Mutations in a nanobody designed against a TlpA family reductase

The target is a TlpA family protein disulfide reductase from Burkholderiales: MHPQPKPTAPVSFVNGDGAPMQLDQLQGRVLLLNIWATWCAPCRQEMPSLDRLQAKLGGPDFEVVALSIDHDAKGLAQVKTFYSQVGIRHLRIFQDPTATAGFNLGTAGVPTTLLIDRQGRELGRLTGAAEWDSENAIKLVRSTLSP

The starting nanobody, numbered sequentially like the target, is: QVQLVESGGGLVQAGGSLRLSCAVSGRTSSDMVEGWFRQAPGKEREFVAGILGSTGLSYVADSAKGRFTISRDNAKNSVYLQMDSLKPEDTALYYCAAQDLRGYQTRNGVIFKPYWGQGTQVTVSS

A model of the two together, with the target as the first chain:
């Protein structure tokens, strides 16, 4: 967690239908922004825990935003195939075809997960995989949901 | 070794233009994101623009959208930032930066290798 919240860089991406979106369109919620790729084994391993977290806490006040940087011509299709193969049910599909989102946000690799408050400020980040439906992760997210 | 050397900075009047160049040597793959960050005195470093080498797709930060253009010249191994309609708030030290998306896999993730230039000063007078 950062000593003080930091403004996040703007990022643009597409949803599962290929429609353009921007991160600030989700403002008003606490976001758990996960930068990942289908070719990243630890990303794939943690993804079911992110889906379970979304199932438990997702709603008008919170969303897990799993943003793929799979950038080749089949990147969006690869994400859809992965979701189907592992049974992801609650996470929306988001993909950055430019693959610049991680560079823009200053990440050192994937997976990287940012906790973003309702005003779009970064509260903290974690590099590397985690169990996102653990008791500690749920407590962390719930602590940010207080008005 | 990947090395990044910036040039093209200087003093310019508001409304003017500059073109920054970044000579990139020792590229290890076509899956590099290359681009520009800037840091004004007393501020945190901020993203300006990036371009993915393998596709040529690019993104420009909102503060520079419509005014700055990033491009790549593979024959000269260079990345350019064309800065038009400059404002005094664009005054900063501009860094060329790169990130190799191939990275290497570890037990806990994939680490992207970062590269930074020395920076070139851009000063916009009112």
């Amino acid at each position: 967690m950062h000593p003080q919240p930091k403004p996040t860089a703007p990022v643009s991406f597409v949803n599962g239908d290929g429609a353009p979106m921007q991160l600030d369109q989700l403002q008003g919620r606490v976001l758990l922004l996960n930068i990942w790729a289908t070719w990243c084994a630890p990303c794939r391993q943690e993804m079911p825990s992110l889906d379970r977290l979304q199932a438990k806490l997702g709603g008008p006040d919170f969303e897990v935003v799993a943003l793929s940087i799979d950038h080749d011509a089949k990147g969006l299709a690869q994400v859809k195939t992965f979701y189907s193969q592992v049974g992801i049910r609650h996470l929306r599909i988001f993909q950055d075809p430019t693959a610049t989102a991680g560079f823009n946000l200053g990440t050192a690799g994937v997976p990287t997960t940012l906790l973003i408050d309702r005003q779009g400020r970064e509260l903290g980040r974690l590099t590397g995989a985690a169990e996102w439906d653990s008791e500690n992760a749920i407590k962390l997210v719930r602590s940010t949901l207080s008005p | 070794q990947v090395q990044l050397v910036e040039s093209g900075g200087g003093l310019v009047q508001a409304g003017g233009s500059l073109r920054l160049s970044c000579a990139v040597s020792g590229r290890t793959s076509s899956d590099m994101v290359e681009g520009w960050f800037r840091q004004a005195p007393g501020k945190e470093r901020e993203f300006v623009a990036g371009i993915l080498g393998s596709t040529g797709l690019s993104y420009v930060a909102d503060s520079a959208k419509g005014r700055f253009t990033i491009s790549r010249d593979n024959a000269k191994n260079s990345v350019y930032l064309q800065m038009d309609s400059l404002k005094p708030e664009d005054t900063a030290l501009y860094y060329c930066a790169a990130q190799d998306l191939r990275g290497y896999q570890t037990r806990n993730g994939v680490i992207f290798k970062p590269y930074w230039g020395q920076g070139t000063q851009v000063t916009v007078s009112s």

Nothing has been tested at the bench, and all structures and effects on binding are model predictions.

The first design mutates the nanobody with p.Gly50Tyr, p.Leu52Trp, p.Thr106Leu and p.Val110Ile. Gly50 grazes target Thr100 and Phe103, Leu52 meets target His71, and Thr106 brushes target Pro42. Val110 rests on target Trp39, Cys40 and Val110, sharing a backbone hydrogen bond with the last. The design ranks far lower than the start, which remains the running best. It cannot be reliably placed on the target, perhaps because of the added bulk.

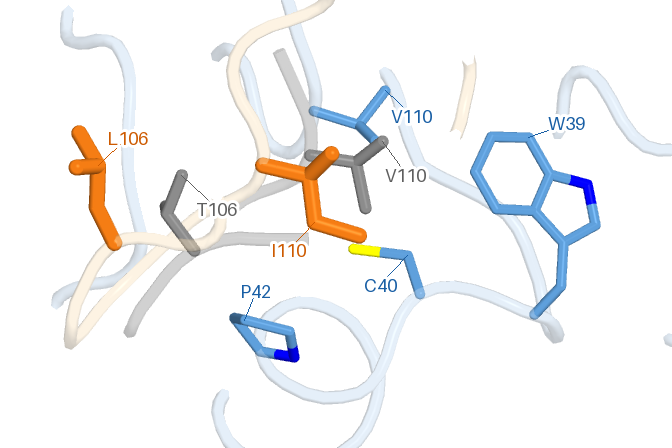
p.Val110Ile and p.Thr106Leu by target Trp39, Cys40, Pro42 and Val110, with old side chains gray, new ones orange and target residues blue. These views use one predicted model apiece and draw its polar contacts as dashes; the text goes by what most predictions agree on, which may be fewer bonds.

In the second design, p.Ile111Met and p.Phe112Ile alter CDR3. Ile111 skims target Ala108 and Gly109, while Phe112 lies against target Trp39, Ile69 and Ala108 to Val110, bonding to Ala108 backbone to backbone. The pair is predicted to impair binding. Met111 stays marginal, and Ile112 keeps the bond but loses target Trp39 and Ile69, probably lacking the ring's reach.

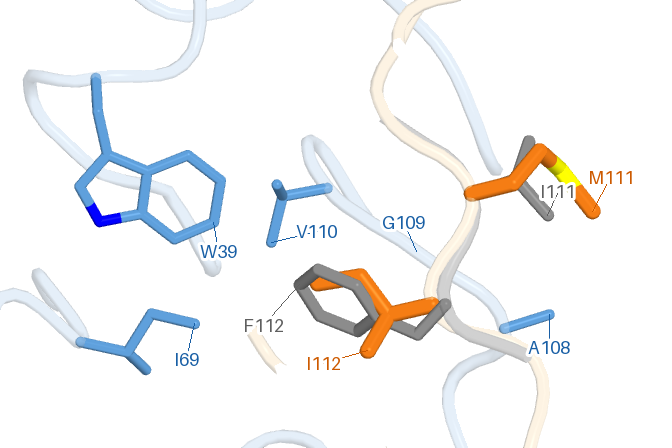
p.Phe112Ile and p.Ile111Met with target Trp39, Ile69 and Ala108 to Val110.

The third design pairs p.Gly50Tyr with p.Ser54Gln in CDR2, where Gly50 borders target Phe103 and Ser54 brushes target His71. A large predicted loss follows. No dependable binding mode emerges, and suspicion falls on Tyr50, shared with the first design.

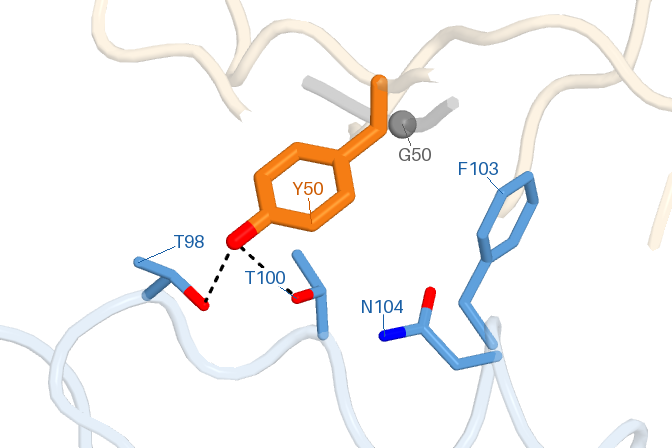
p.Gly50Tyr beside target Thr100, Phe103 and Asn104.

Next come p.Gln99Arg and p.Arg107Glu. Gln99 contacts target Phe103 and hydrogen-bonds to the backbone of target Thr107; Arg107 grazes target Pro42. The ranking is essentially unchanged, and the start is retained. Arg99 reproduces the glutamine's contacts, and Glu107 stays peripheral, which may explain the tolerated charge reversal.

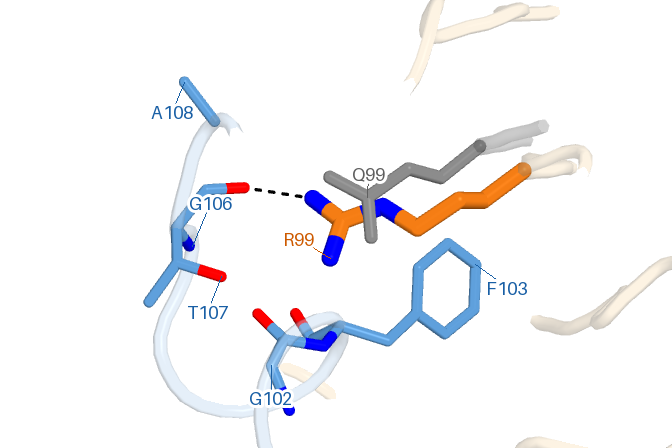
p.Gln99Arg near target Phe103 and Thr107.

The fifth design combines p.Leu52Phe, p.Tyr59Leu, p.Asn108Ser and p.Phe112Tyr. Leu52 meets target His71, Tyr59 covers target Pro10 and Ser12, Asn108 touches target Gly128 and bonds to Ala129, and Phe112 spans target Trp39, Ile69 and Ala108 to Val110. It ranks far lower. Phe52 adds target Ala99, but Leu59 makes only glancing contact, Ser108 keeps just its backbone bond, and Tyr112 trades target Trp39 and Ile69 for Thr107. The losses plausibly accumulate.

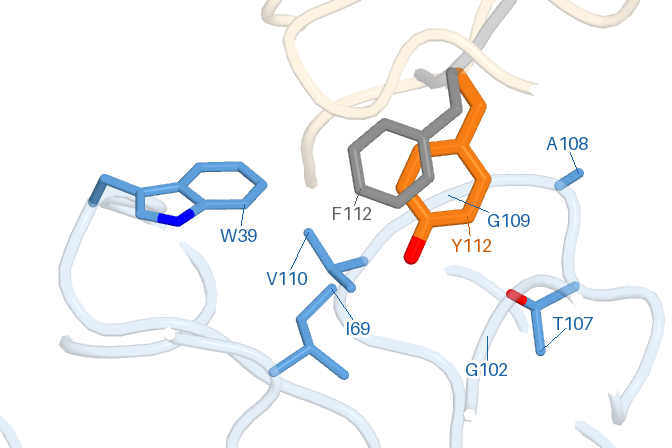
p.Phe112Tyr among target Trp39, Ile69 and Thr107 to Val110.

In the sixth design, p.Gly50Tyr accompanies p.Ala98Met, both replacing small residues at the edge of target Phe103. Binding is predicted to be greatly impaired. The complex is again uncertain, consistent with a shortage of room around this ring.

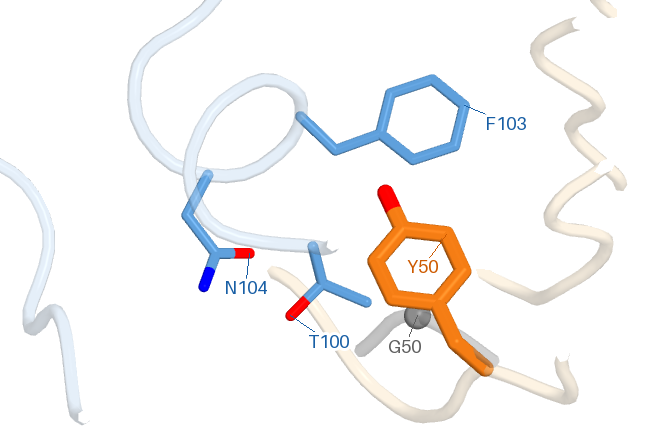
p.Gly50Tyr with target Thr100, Phe103 and Asn104.

The seventh design carries p.Gly50Asp, at the same spot, and p.Gln105Phe, whose glutamine skims target Ala41 and Pro42. It too ranks far lower, without a credible placement. Position 50 may tolerate little beyond glycine, although no mutation there is tested alone.

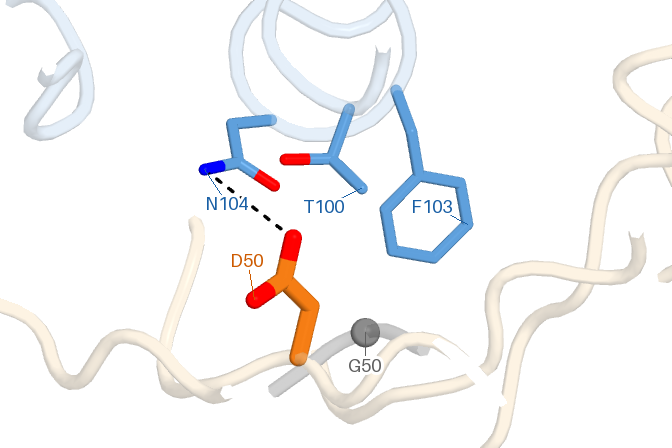
p.Gly50Asp facing target Thr100, Phe103 and Asn104.

The eighth design introduces p.Asp31Tyr, p.Ser58Gln, p.Val110Tyr and p.Phe112Trp. Asp31 and Ser58 lightly touch target His71 and Thr98, respectively, while Val110 and Phe112 flank target Trp39 and bond to the target's backbone. The predicted loss is large. Tyr31 settles against target His71, Gln58 stays marginal and Tyr110 preserves the valine's contacts. Trp112 exchanges target Trp39 for Gly102 and Thr107, and the nanobody releases target Pro10. The larger rings may shift the fit.

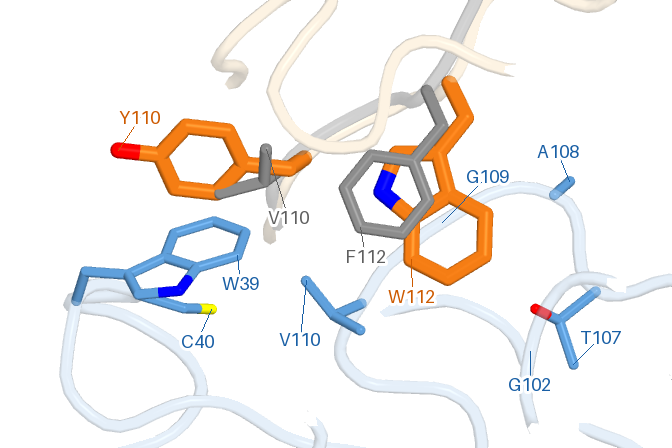
p.Phe112Trp and p.Val110Tyr around target Trp39, Cys40 and Thr107 to Val110.

The ninth design brings p.Met32Phe, p.Glu34Met, p.Thr55Ser and p.Gln99Leu. Met32 has no lasting target contact, Glu34 grazes target Phe103, Thr55 grazes target His71, and Gln99 meets target Phe103 and bonds to Thr107. The design ranks higher and becomes the running best, carrying all four forward. Ser55 hydrogen-bonds to target Asp72, Leu99 keeps target Phe103 but gives up the bond, and the unchanged Leu101 reaches target Trp39 and Ile69. Phe32 and Met34 add no firm contact. The new bond and less polar surroundings for target Phe103 may both help, but credit cannot be divided.

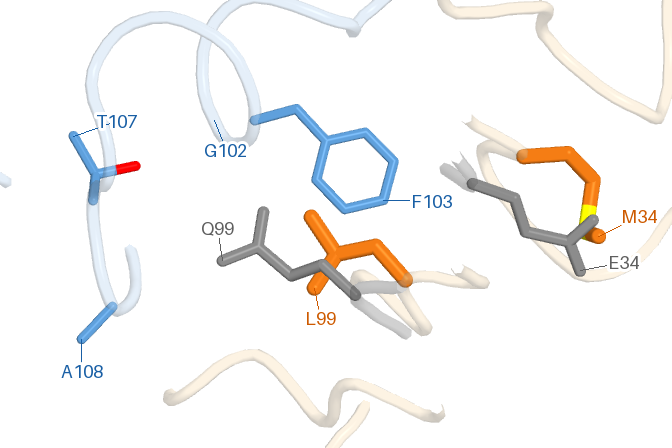
p.Gln99Leu and p.Glu34Met near target Gly102, Phe103 and Thr107.

The tenth design adds p.Tyr59Arg and p.Leu101Asp. Tyr59 now bonds to the backbone of target Pro10 and touches Ser12, while Leu101 meets target Trp39 and Ile69. Predicted binding holds level, and neither is kept. Arg59 bonds to target Thr100, and Asp101 to target His71 while still touching Trp39, so new polar contacts apparently offset those surrendered.

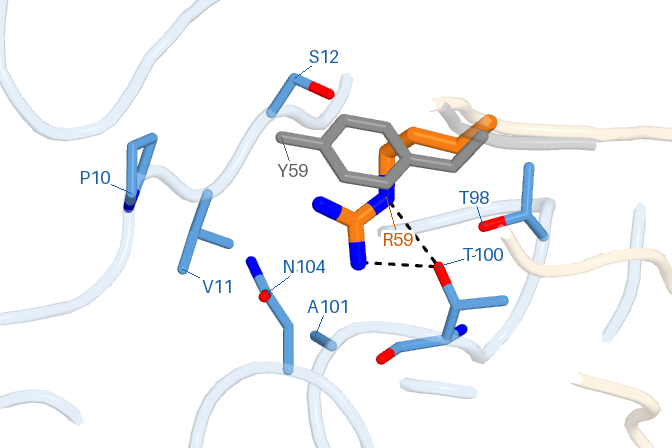
p.Tyr59Arg among target Pro10, Ser12 and Thr100.

With p.Val33Ile and p.Asn108Val, the eleventh design replaces a CDR1 valine lying on target Ala99, Thr100 and Phe103 and the asparagine at target Gly128 and Ala129. It ranks lower. Ile33 loses target Thr100, and Val108 keeps its backbone bond but lacks the amide that likely supplied the further bond to target Ala129.

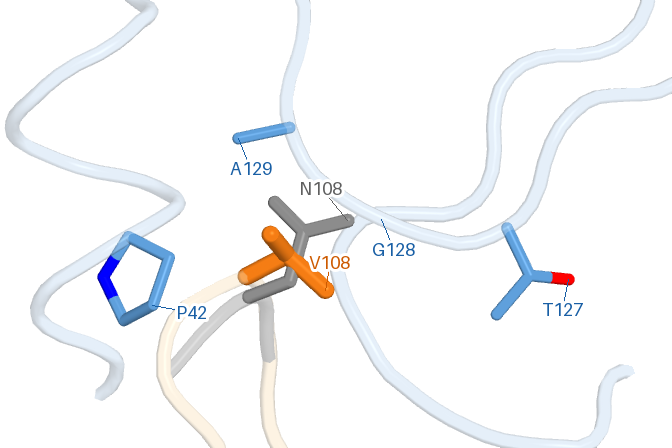
p.Asn108Val beside target Gly128 and Ala129.

The twelfth design has p.Leu52His, p.Leu57Tyr, p.Leu99Ile and p.Leu101Tyr. These leucines contact, in order, target His71; Asp72, Pro97 and Thr98; Phe103; and Trp39 and Ile69. The result is a predicted loss. Their partners all persist, His52 bonds to target His71, and Tyr101 bonds to the backbone of target Ala99 and Gly102, so the contacts leave the decline unexplained.

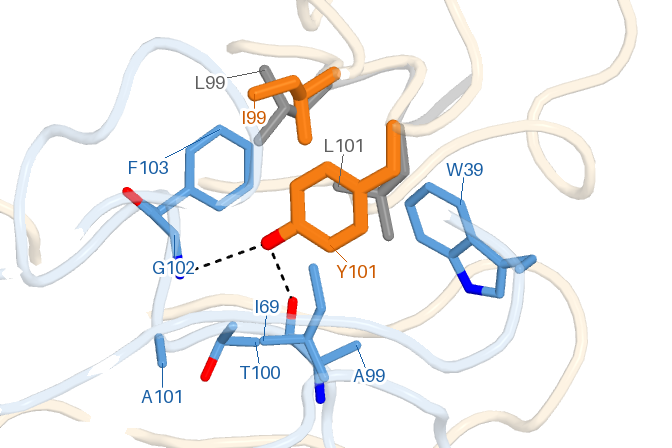
p.Leu101Tyr and p.Leu99Ile with target Trp39, Ile69, Ala99 and Phe103.

The thirteenth design makes p.Val33Ser and p.Gly35Trp, at residues adjoining target Phe103, with p.Ser55Gly and p.Leu57Glu, at residues contacting target Asp72. It falls far below the running best, and its position on the target is unresolved. Crowding by Trp35, the missing serine hydroxyl and repulsion between Glu57 and target Asp72 are all plausible causes.

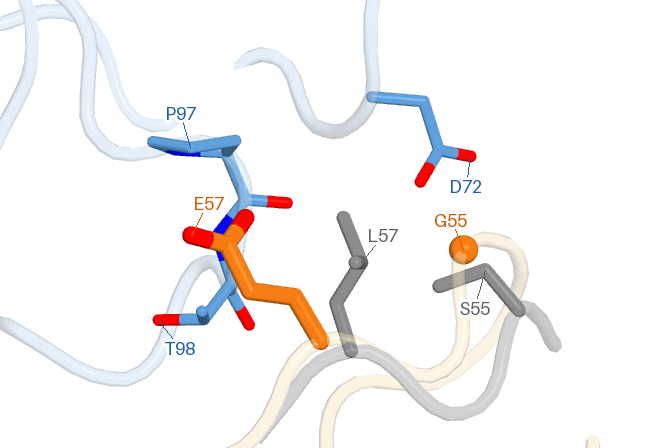
p.Leu57Glu and p.Ser55Gly, overlaid on the running best's pose, by target Asp72, Pro97 and Thr98.

In the fourteenth design, the mutations are p.Ser55Thr, p.Leu99Ile, p.Asn108Gly and p.Gly109Arg. Ser55 bonds to target Asp72, Leu99 meets target Phe103, Asn108 holds target Gly128 and Ala129, and Gly109 skims target Pro42, Val110 and Pro111. A large predicted loss results. Ile99 keeps its partner and Arg109 reaches target Thr127, but Thr55 loses the bond, Gly108 retains only its backbone bond, and Leu101 leaves target Trp39 and Ile69. Several anchors seem to loosen together.

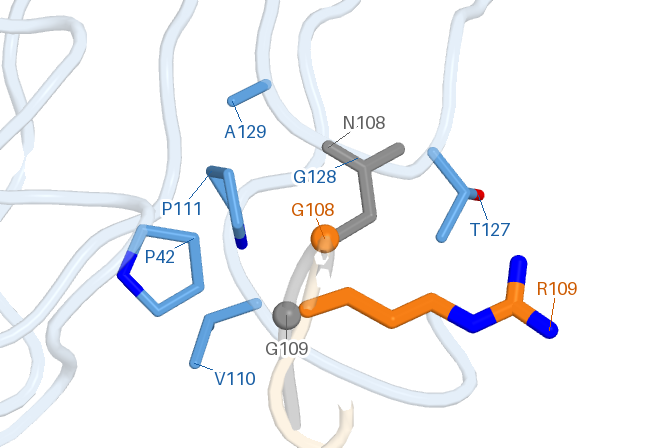
p.Asn108Gly and p.Gly109Arg near target Pro42 and Thr127 to Ala129.

The fifteenth design applies p.Ser55Arg and p.Tyr59Asp to the residues bonded to target Asp72 and Pro10, respectively. It is predicted to impair binding. Arg55 finds no stable partner despite its complementary charge, Asp59 hardly reaches the target, and Asn108 loses its backbone-to-backbone bond. Fit appears to matter more than charge here.

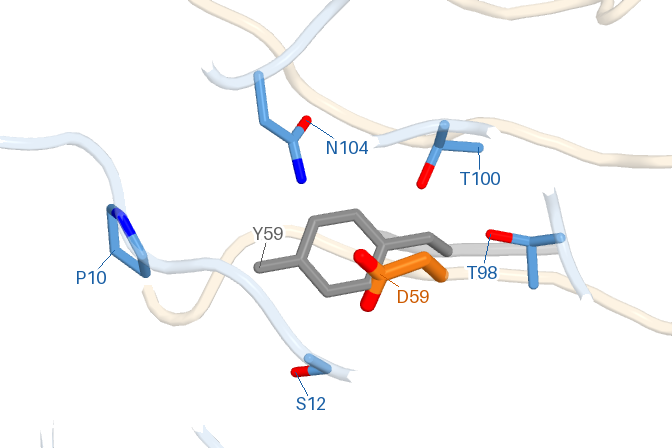
p.Tyr59Asp with target Pro10, Ser12, Thr98, Thr100 and Asn104.

The sixteenth design joins p.Thr28Ile, at a CDR1 residue without persistent target contact, to p.Leu99Val, against target Phe103. This is a predicted gain, and both enter the running best. Val99 keeps its partner, and Leu101 trades target Ile69 for Phe103, which Ala97 releases. Phe47 gains target Thr100, and Tyr59 target Thr98. The shorter valine may let its neighbors settle closer, though an indirect effect of Ile28, still out of contact, is possible.

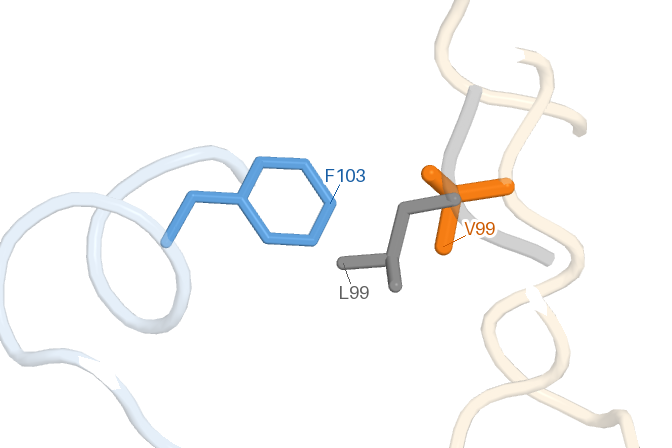
p.Leu99Val against target Phe103.

The seventeenth design tries p.Leu101Ile and p.Phe112Val. Leu101 bridges target Trp39 and Phe103, and Phe112 touches target Ile69, Phe103 and Thr107 to Val110. It ranks far lower. Both replacements lose target Phe103, and Val112 retains only target Ala108 and Gly109, with the backbone bond intact, suggesting an underfilled hydrophobic site.

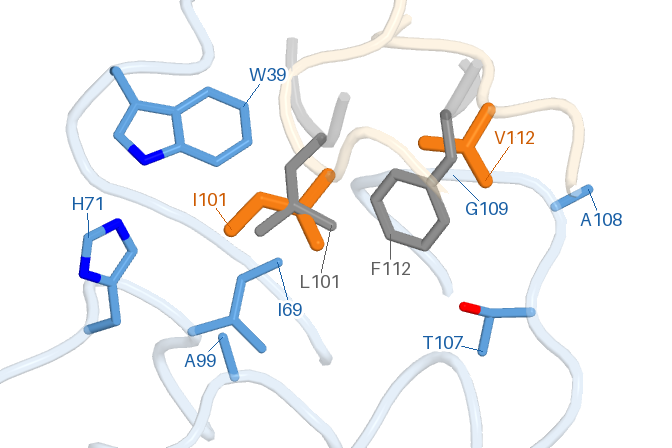
p.Phe112Val and p.Leu101Ile among target Trp39, Ile69 and Thr107 to Gly109.

The eighteenth design uses p.Leu52Gln and p.Val110Asp, where Leu52 lies on target His71 and Thr98, and Val110 on target Trp39 and Cys40. Predicted binding is greatly impaired, and no trustworthy complex forms. Burying polar groups at these sites, particularly a charge, is probably costly.

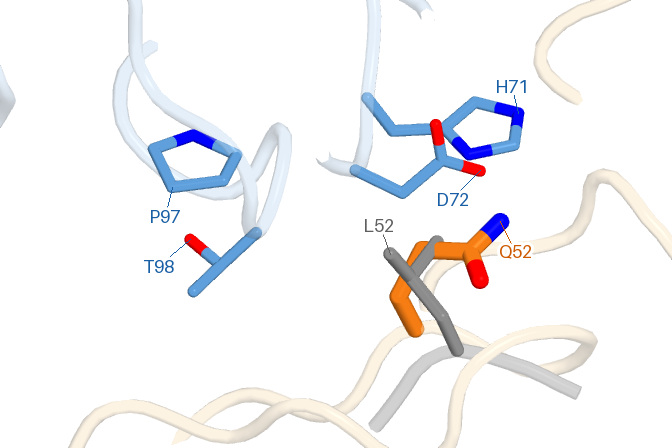
p.Leu52Gln near target His71, Asp72, Pro97 and Thr98.

The sixteenth design is the best overall, ranking far higher than the start with a confidently modelled interface. It carries p.Thr28Ile, p.Met32Phe, p.Glu34Met, p.Thr55Ser and p.Gln99Val: QVQLVESGGGLVQAGGSLRLSCAVSGRISSDFVMGWFRQAPGKEREFVAGILGSSGLSYVADSAKGRFTISRDNAKNSVYLQMDSLKPEDTALYYCAAVDLRGYQTRNGVIFKPYWGQGTQVTVSS

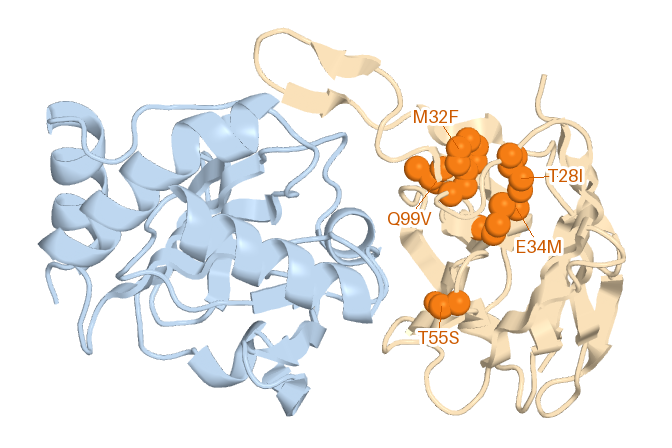
The final complex, with the target pale blue, the nanobody pale orange and side chains differing from the start as orange spheres.

For this target, the predictions favor enclosing its Phe103 with the nanobody's hydrophobic Val33, Phe37, Phe47, Val99, Leu101 and Phe112. In CDR3, they favor phenylalanine at 112, valine at 110 against target Trp39 and Cys40, and asparagine at 108, with these residues bonding to the backbone of target Ala108, Val110 and Ala129, respectively. In CDR2, they favor serines at 54 and 55 bonding to target Asp72, leucines at 52 and 57 along target His71, Pro97 and Thr98, and a long tyrosine or arginine at 59. They weigh against replacing Gly50 or Phe112, putting bulk at 35 or 98, and placing acids at 57 or 110, although each of these cautions rests on combined mutations.